# A nanobody against a gammaproteobacterial SprT-like protein

A lone tryptophan is the only aromatic residue in this site on an SprT-like domain-containing protein from Gammaproteobacteria. It sits on a helix near the N-terminus, among alanines, methionines, a serine and an aspartate. A nearby loop and part of a later helix complete the site. The binder is a 117-residue nanobody, whose three variable loops are called CDR1, CDR2 and CDR3.

Target sequence: MDSTDAIAALMSWAVMLSHYPSPTHLPVIEYAPHRFFVEHACGGKKCGAIGWYDNQGTIYIDERLKSQDTVSTRGLIVHEMVHYLQDLSGKFDPTGCRDSRLREQEAYAIQREFIARAAGQAAFLTVMFRDC

Starting nanobody: EVQLVESGGGLVQPGGSLRLSCVGSGRNFGFIFVGWYRQAPGQEPEFLARIFLTGIAVYADSVKGRFTISRDLAKSTVYLQMDYLKPEDTAVYYCNAETFETFSDAWGQGTQVTVSS

A model of the two together, with the target as the first chain:
Amino acid sequence: MDSTDAIAALMSWAVMLSHYPSPTHLPVIEYAPHRFFVEHACGGKKCGAIGWYDNQGTIYIDERLKSQDTVSTRGLIVHEMVHYLQDLSGKFDPTGCRDSRLREQEAYAIQREFIARAAGQAAFLTVMFRDC
Amino acid sequence: EVQLVESGGGLVQPGGSLRLSCVGSGRNFGFIFVGWYRQAPGQEPEFLARIFLTGIAVYADSVKGRFTISRDLAKSTVYLQMDYLKPEDTAVYYCNAETFETFSDAWGQGTQVTVSS
Repeated sequence: MDSTDAIAALMSWAVMLSHYPSPTHLPVIEYAPHRFFVEHACGGKKCGAIGWYDNQGTIYIDERLKSQDTVSTRGLIVHEMVHYLQDLSGKFDPTGCRDSRLREQEAYAIQREFIARAAGQAAFLTVMFRDC
Repeated sequence: EVQLVESGGGLVQPGGSLRLSCVGSGRNFGFIFVGWYRQAPGQEPEFLARIFLTGIAVYADSVKGRFTISRDLAKSTVYLQMDYLKPEDTAVYYCNAETFETFSDAWGQGTQVTVSS
């Protein structure tokens, strides 16, 4: 399965599990070093973030995962694809802290469901929220 | 539990057209993708086309411009329209799917396509 196939398959899962409409365009997947996530996703604070959606159609994944086609890596991409779908929906206030928590709660729930179906067992996920 | 049934194969003259159907059934039938492959005797299986739930279609270079994959979600059916058929298109055509129940492919039994004068 080439890169287009993989992205289309994961988006199909994200759409099915989230019940958001199918998008007309797929997000772009980019790989970045950990320092990118510290700077852009975590505001310069040390953090464990390995996935991030930029609200402009690009999903960033930690470059150490580039060669790892695992259920866990696929689940991370599905999580960020939920953010892509949320962005397209217009359902959330992009600047609101409560909506940030709601977006992450939804994305984690869908990630957990994807991994459970793929692995046949429950998944443990470390949750990261902005405090309000 | 998910079953796929191909139909629409047969004998056709060179330059002719056929439309294959892949009908899915079973509890909670739904697909992430449905694809088409073919295999001639003594040959390796060849990927032809795939359509995803999102509507995105992917084609092998060998059939671009001649084959078109499409779907009717209400009928749980995926079609392969084959135009400008050549003798080298002679093969058993199979559909497969990844469904929401599993990550394993489900396969149909195949339908024979023969292109001959």

All the structures and binding effects described here come from computer prediction, not from experiments. Residues are numbered sequentially along each chain, without an antibody numbering scheme. Each mutant is compared with the parent sequence, meaning the best design up to that point.

In the starting complex, the binder's Arg50 forms a salt bridge with the target's Asp5, and its Phe52 rests against Asp5, Ala8 and Ala9. Farther along the helix, the binder's Ile32, Glu98, Phe100 and Phe103 gather around the target's Trp13.

## The end of CDR2

What does Val58→Thr do in the binder's CDR2? Predicted affinity is higher. Valine only grazes the target's Asp5, whereas threonine settles against it and forms a hydrogen bond. The two side chains have nearly the same shape, but threonine has a hydroxyl in place of one methyl group. The gain probably comes from offering the carboxylate a polar partner without adding bulk. Thr58 joins the parent sequence.

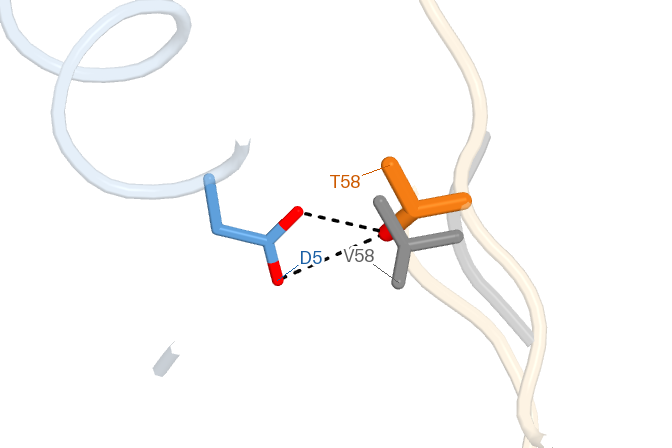
Val58→Thr beside the target's Asp5, with the old side chain in gray, the new one in orange and target residues in blue, as in all the close-ups. The close-ups each come from a single predicted structure, whose polar contacts are dashed; the description keeps to bonds found in a majority of the models.

## CDR1 and the target helix

How does the binder respond to Phe31→Leu in CDR1? By the model, this mutant is far less likely to bind, and it cannot be placed on the target with confidence. Phe31 has no consistent contact with the target, so the contacts do not explain the loss. The ring may support the shape of the binder's own loop, but that is a guess. Phe31 stays.

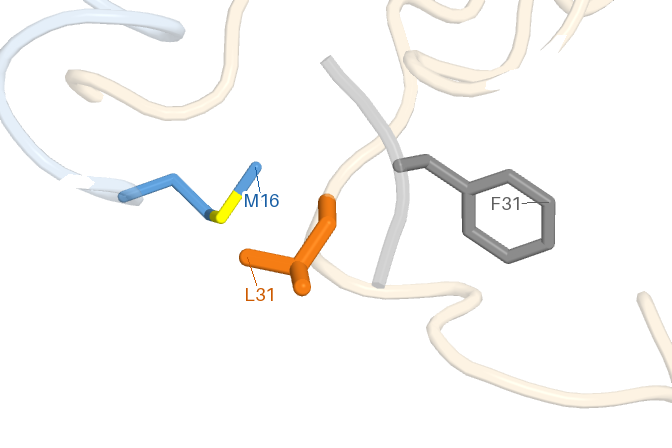
Phe31→Leu, shown with the target's Met16.

Next door, what follows from Ile32→Gly? Predicted binding is much weaker, and no reliable complex emerges. In the parent sequence, Ile32 lies against the target's Ala9, Ser12 and Trp13, which span a turn of the helix. Glycine has no side chain to cover that surface and also makes the backbone more flexible. Either effect could account for the result, and the mutation is dropped.

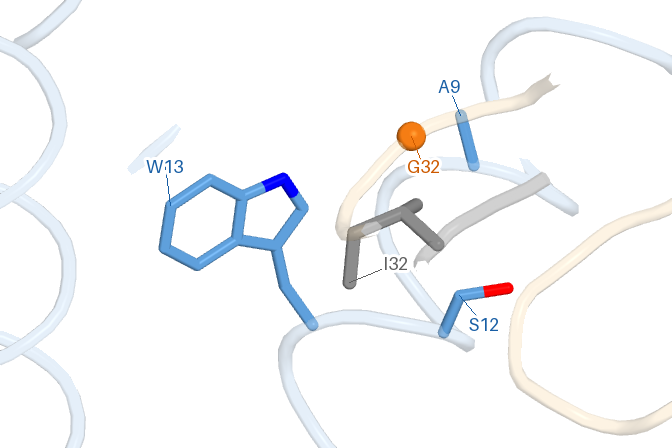
Ile32→Gly, with the target's Ala9, Ser12 and Trp13.

And what about Ile32→Phe? This mutation is also computed to be strongly unfavorable, again with no trustworthy placement. Phenylalanine is hydrophobic like isoleucine, but its long, rigid ring may not fit the space beside the target's Ala9, Ser12 and Trp13. Together, the two mutants suggest that this position needs a nonpolar side chain of the right size and shape. The parent sequence keeps Ile32.

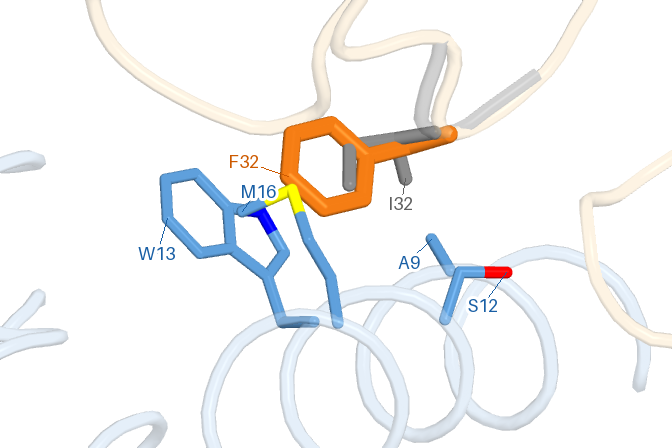
Ile32→Phe, with the target's Ala9, Ser12, Trp13 and Met16.

## CDR2 along the helix and the neighboring loop

How does Leu53→Phe fare in CDR2? Predicted binding is stronger. Leu53 contacts the target's Ser12 and Met16, and its backbone forms a hydrogen bond to Ser12. Phenylalanine loses that bond but keeps both side-chain contacts and reaches Val15 as well. A broad ring plausibly suits the nonpolar surface that Val15 and Met16 present.

The rest of the interface adjusts too. The binder's Thr54 now meets Val15 and its Phe100 meets Ser12, while its Ile32 loses touch with Ser12. Hydrogen bonds from the binder's Glu98 to Trp13 and from its Phe100 backbone to Arg117 disappear. The new packing seems to outweigh these losses, and Phe53 is carried forward with Thr58.

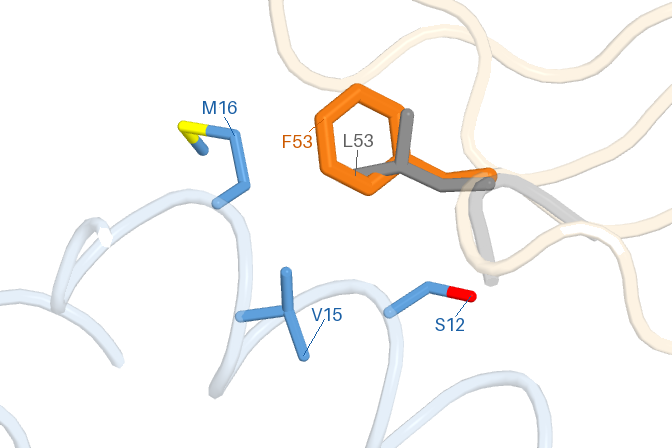
Leu53→Phe, with the target's Ser12, Val15 and Met16.

What is the effect of Arg50→Tyr, also in CDR2? Predicted affinity is far lower, and the model settles on no dependable arrangement. Arg50 supplies the salt bridge to the target's Asp5. Tyrosine can donate a hydrogen bond, but it has neither the positive charge nor the flexible reach of arginine. Losing the charge pair is a likely cause, though the ring's bulk could contribute. Arg50 remains.

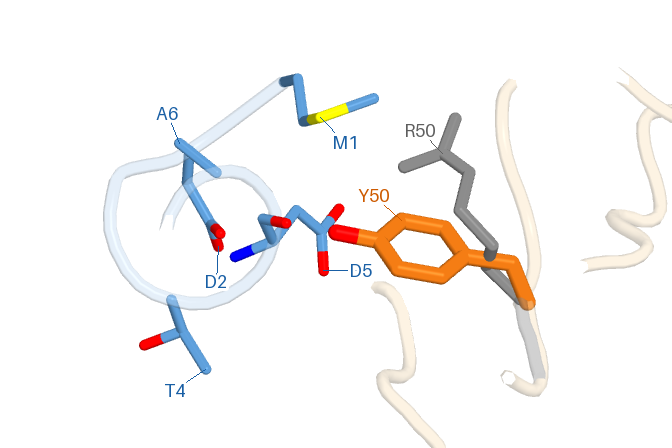
Arg50→Tyr, with the mutant laid onto the parent's pose and the target's Met1, Asp2, Thr4, Asp5 and Ala6 drawn.

Where does Ile56→Glu lead? The model rates this mutant as much less likely to bind and gives it no credible position on the target. In the parent sequence, Ile56 of CDR2 leans against Leu26 in the target's loop. Glutamate would bring a negative charge to this hydrocarbon neighbor, which cannot replace the water that a carboxylate prefers. That mismatch is a reasonable explanation, and the mutation is not kept.

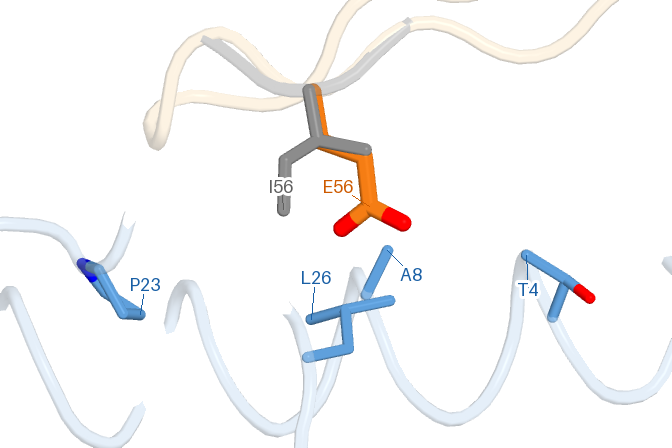
Ile56→Glu, with the mutant laid onto the parent's pose and the target's Thr4, Ala8, Pro23 and Leu26 drawn.

Back at the binder's position 50, what does Arg50→Gln bring? Predicted binding is much weaker, and the placement is again uncertain. Glutamine is flexible and polar, with no ring to accommodate, but it is neutral and shorter than arginine. It cannot reproduce the salt bridge to the target's Asp5. Since tyrosine and glutamine both lack the charge, that ion pair is the simplest explanation for the two results. The parent sequence is unchanged.

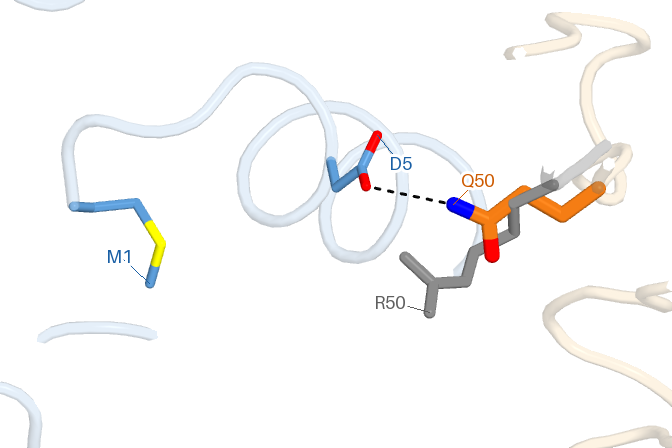
Arg50→Gln, with the target's Met1 and Asp5.

What happens with Ile56→Phe? Predicted affinity is about the same. Phenylalanine keeps the contact with the target's Leu26 and extends to Thr4 and Ala8, while the binder's Phe103 loses its contact with Arg117. Touching more of the target brings no net benefit here. Considered alongside glutamate, this suggests that position 56 needs nonpolar character but has some freedom in size. Ile56 is retained.

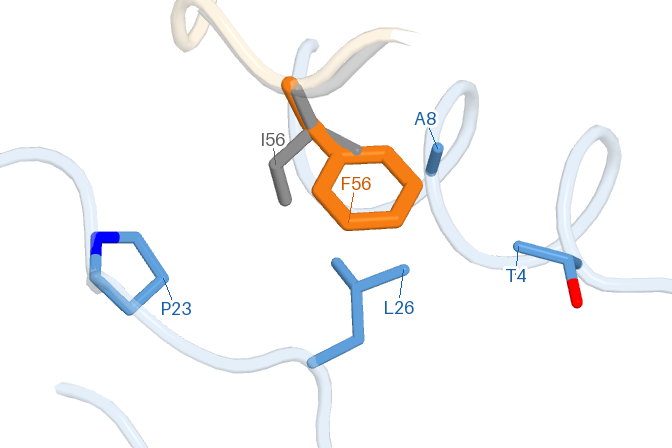
Ile56→Phe, with the target's Thr4, Ala8, Pro23 and Leu26.

How does Thr54→Ile affect the design? This CDR2 mutation is computed to be favorable for binding. Thr54 sits against the target's Met11, Val15 and Ser22, between the helix and the loop. Isoleucine keeps these neighbors and adds Ala8 and Ser12, and the binder's Thr58 gains a contact with Thr4.

Both threonine and isoleucine branch at the beta carbon, right next to the backbone. Isoleucine preserves that shape while replacing the hydroxyl with a larger hydrocarbon group, which probably fills this largely nonpolar hollow better. Ile54 enters the parent sequence alongside Phe53 and Thr58.

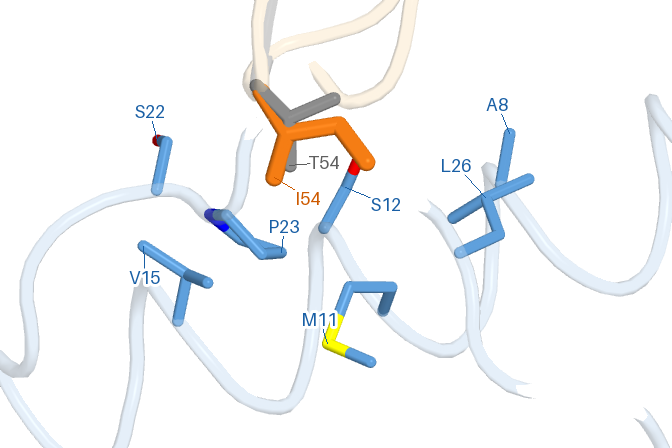
Thr54→Ile, with the target's Ala8, Met11, Ser12, Val15, Ser22, Pro23 and Leu26.

What comes of Ile54→Leu, an exchange of isomers? Predicted affinity is far lower. Leucine still meets the target's Met11, Ser12, Val15 and Ser22, but it loses Ala8, and the nanobody shifts on the target. The binder's Thr58 leaves Thr4, and its Phe100 trades Ser12 for Leu17. The binder's Ile32 regains Ser12 and its Glu98 regains the hydrogen bond to Trp13, without making up the difference.

Leucine is about as hydrophobic as isoleucine but branches one carbon farther out. The hollow therefore seems to select for shape, preferring the early branch that threonine and isoleucine share. Ile54 stays.

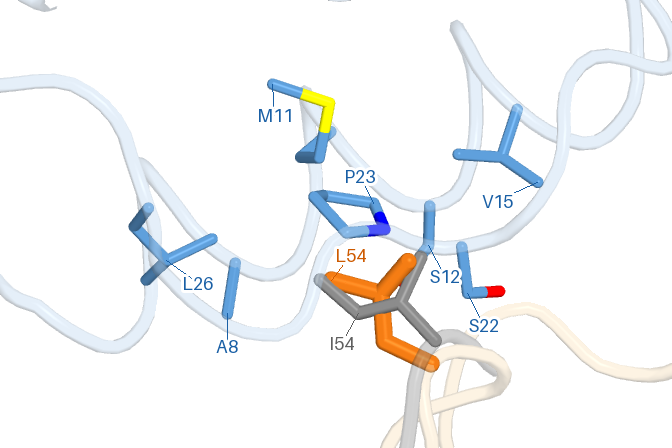
Ile54→Leu, with the target's Ala8, Met11, Ser12, Val15, Ser22, Pro23 and Leu26.

## Around the three binding loops

What does Asn28→Leu change in CDR1? Predicted binding is essentially unchanged. Neither side chain makes a lasting contact with the target, so the added hydrophobic surface has no evident partner. The binder's Thr58 loses its contact with the target's Thr4, with little apparent consequence. The parent sequence keeps Asn28.

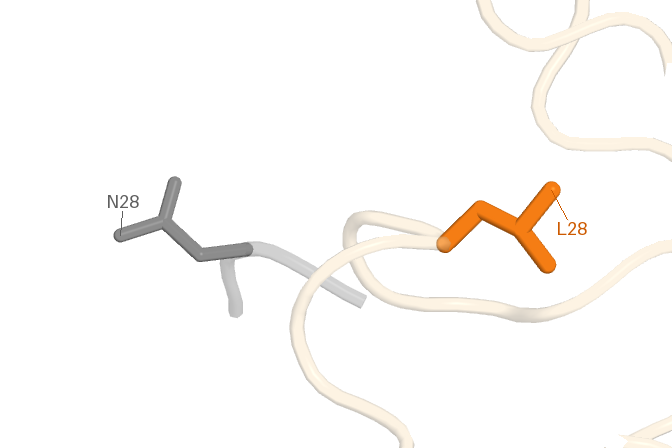
Asn28→Leu, with the old binder laid onto the new pose and no target residue near enough to draw.

In CDR2, how does Ile54→Lys turn out? The mutation is computed to be highly unfavorable, and the model finds no convincing way to dock the mutant. Ile54 nestles among the target's Ala8, Met11, Ser12, Val15 and Ser22, none of which can balance a positive charge. Lysine also lacks the beta branch, so both charge and shape probably count against it. It is not adopted.

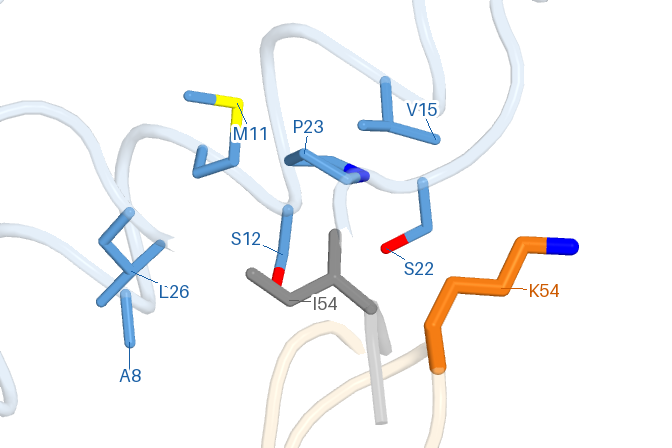
Ile54→Lys, with the target's Ala8, Met11, Ser12, Val15, Ser22, Pro23 and Leu26.

What is the result of Phe103→Leu in CDR3? By the model, the mutant is about as likely to bind as the parent sequence. Phe103 by now only brushes the target's Arg117 and Ala118, and leucine just skims Ala118. The ring seems to contribute little at this edge of the interface. With nothing gained, Phe103 stays.

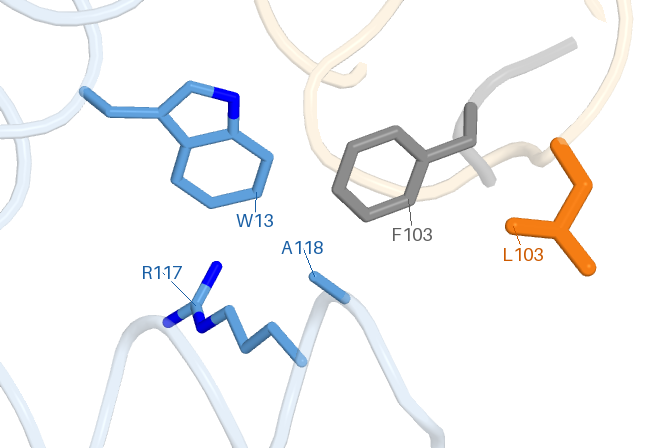
Phe103→Leu, with the target's Trp13, Arg117 and Ala118.

What about the adjacent mutation, Ser104→Arg? It is computed to be roughly neutral for binding. Neither serine nor arginine engages the target consistently, and the new charge probably stays in solvent. The parent sequence retains Ser104.

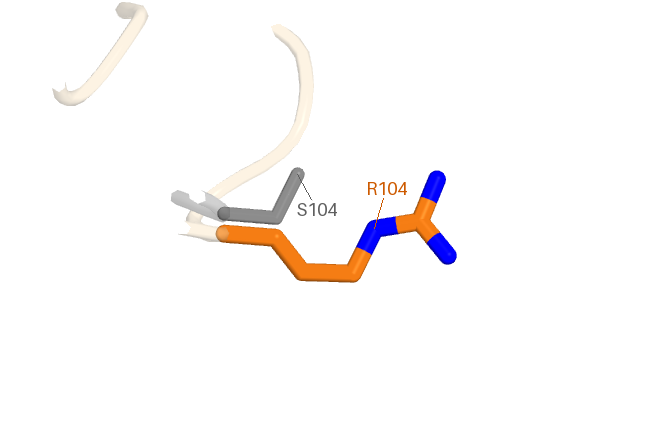
Ser104→Arg, with no target residue close enough to be shown.

## What this target wants from a binder

The best design carries Leu53→Phe, Thr54→Ile and Val58→Thr, all in CDR2. Its predicted binding is far stronger than that of the starting nanobody, and its interface is modelled with confidence.

Final nanobody: EVQLVESGGGLVQPGGSLRLSCVGSGRNFGFIFVGWYRQAPGQEPEFLARIFFIGIATYADSVKGRFTISRDLAKSTVYLQMDYLKPEDTAVYYCNAETFETFSDAWGQGTQVTVSS

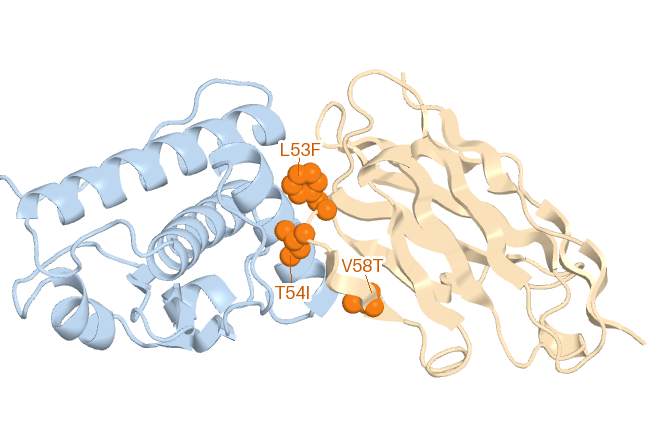
The whole final complex, with the target in pale blue, the binder in pale orange and the side chains that differ from the start as orange spheres.

At the target's Asp5, the predictions favor a salt bridge from the binder's Arg50 and a hydrogen bond from Thr58. Along the helix they favor fitted nonpolar side chains: an aromatic ring at binder position 53 over Val15 and Met16, a beta-branched isoleucine at 54 beside Met11 and Val15, and isoleucine at 32 against Ala9 and Trp13. Either isoleucine or phenylalanine serves at 56, against the target's Leu26. The binder's Phe52 and Phe100 also cover the helix, though neither is varied here.

The predictions argue against neutral replacements for Arg50, charged residues such as lysine at 54 or glutamate at 56, leucine at 54, and glycine or phenylalanine at 32. They also favor keeping Phe31, even though it has no steady contact with the target. The substitutions tried at binder positions 28, 103 and 104 make little computed difference.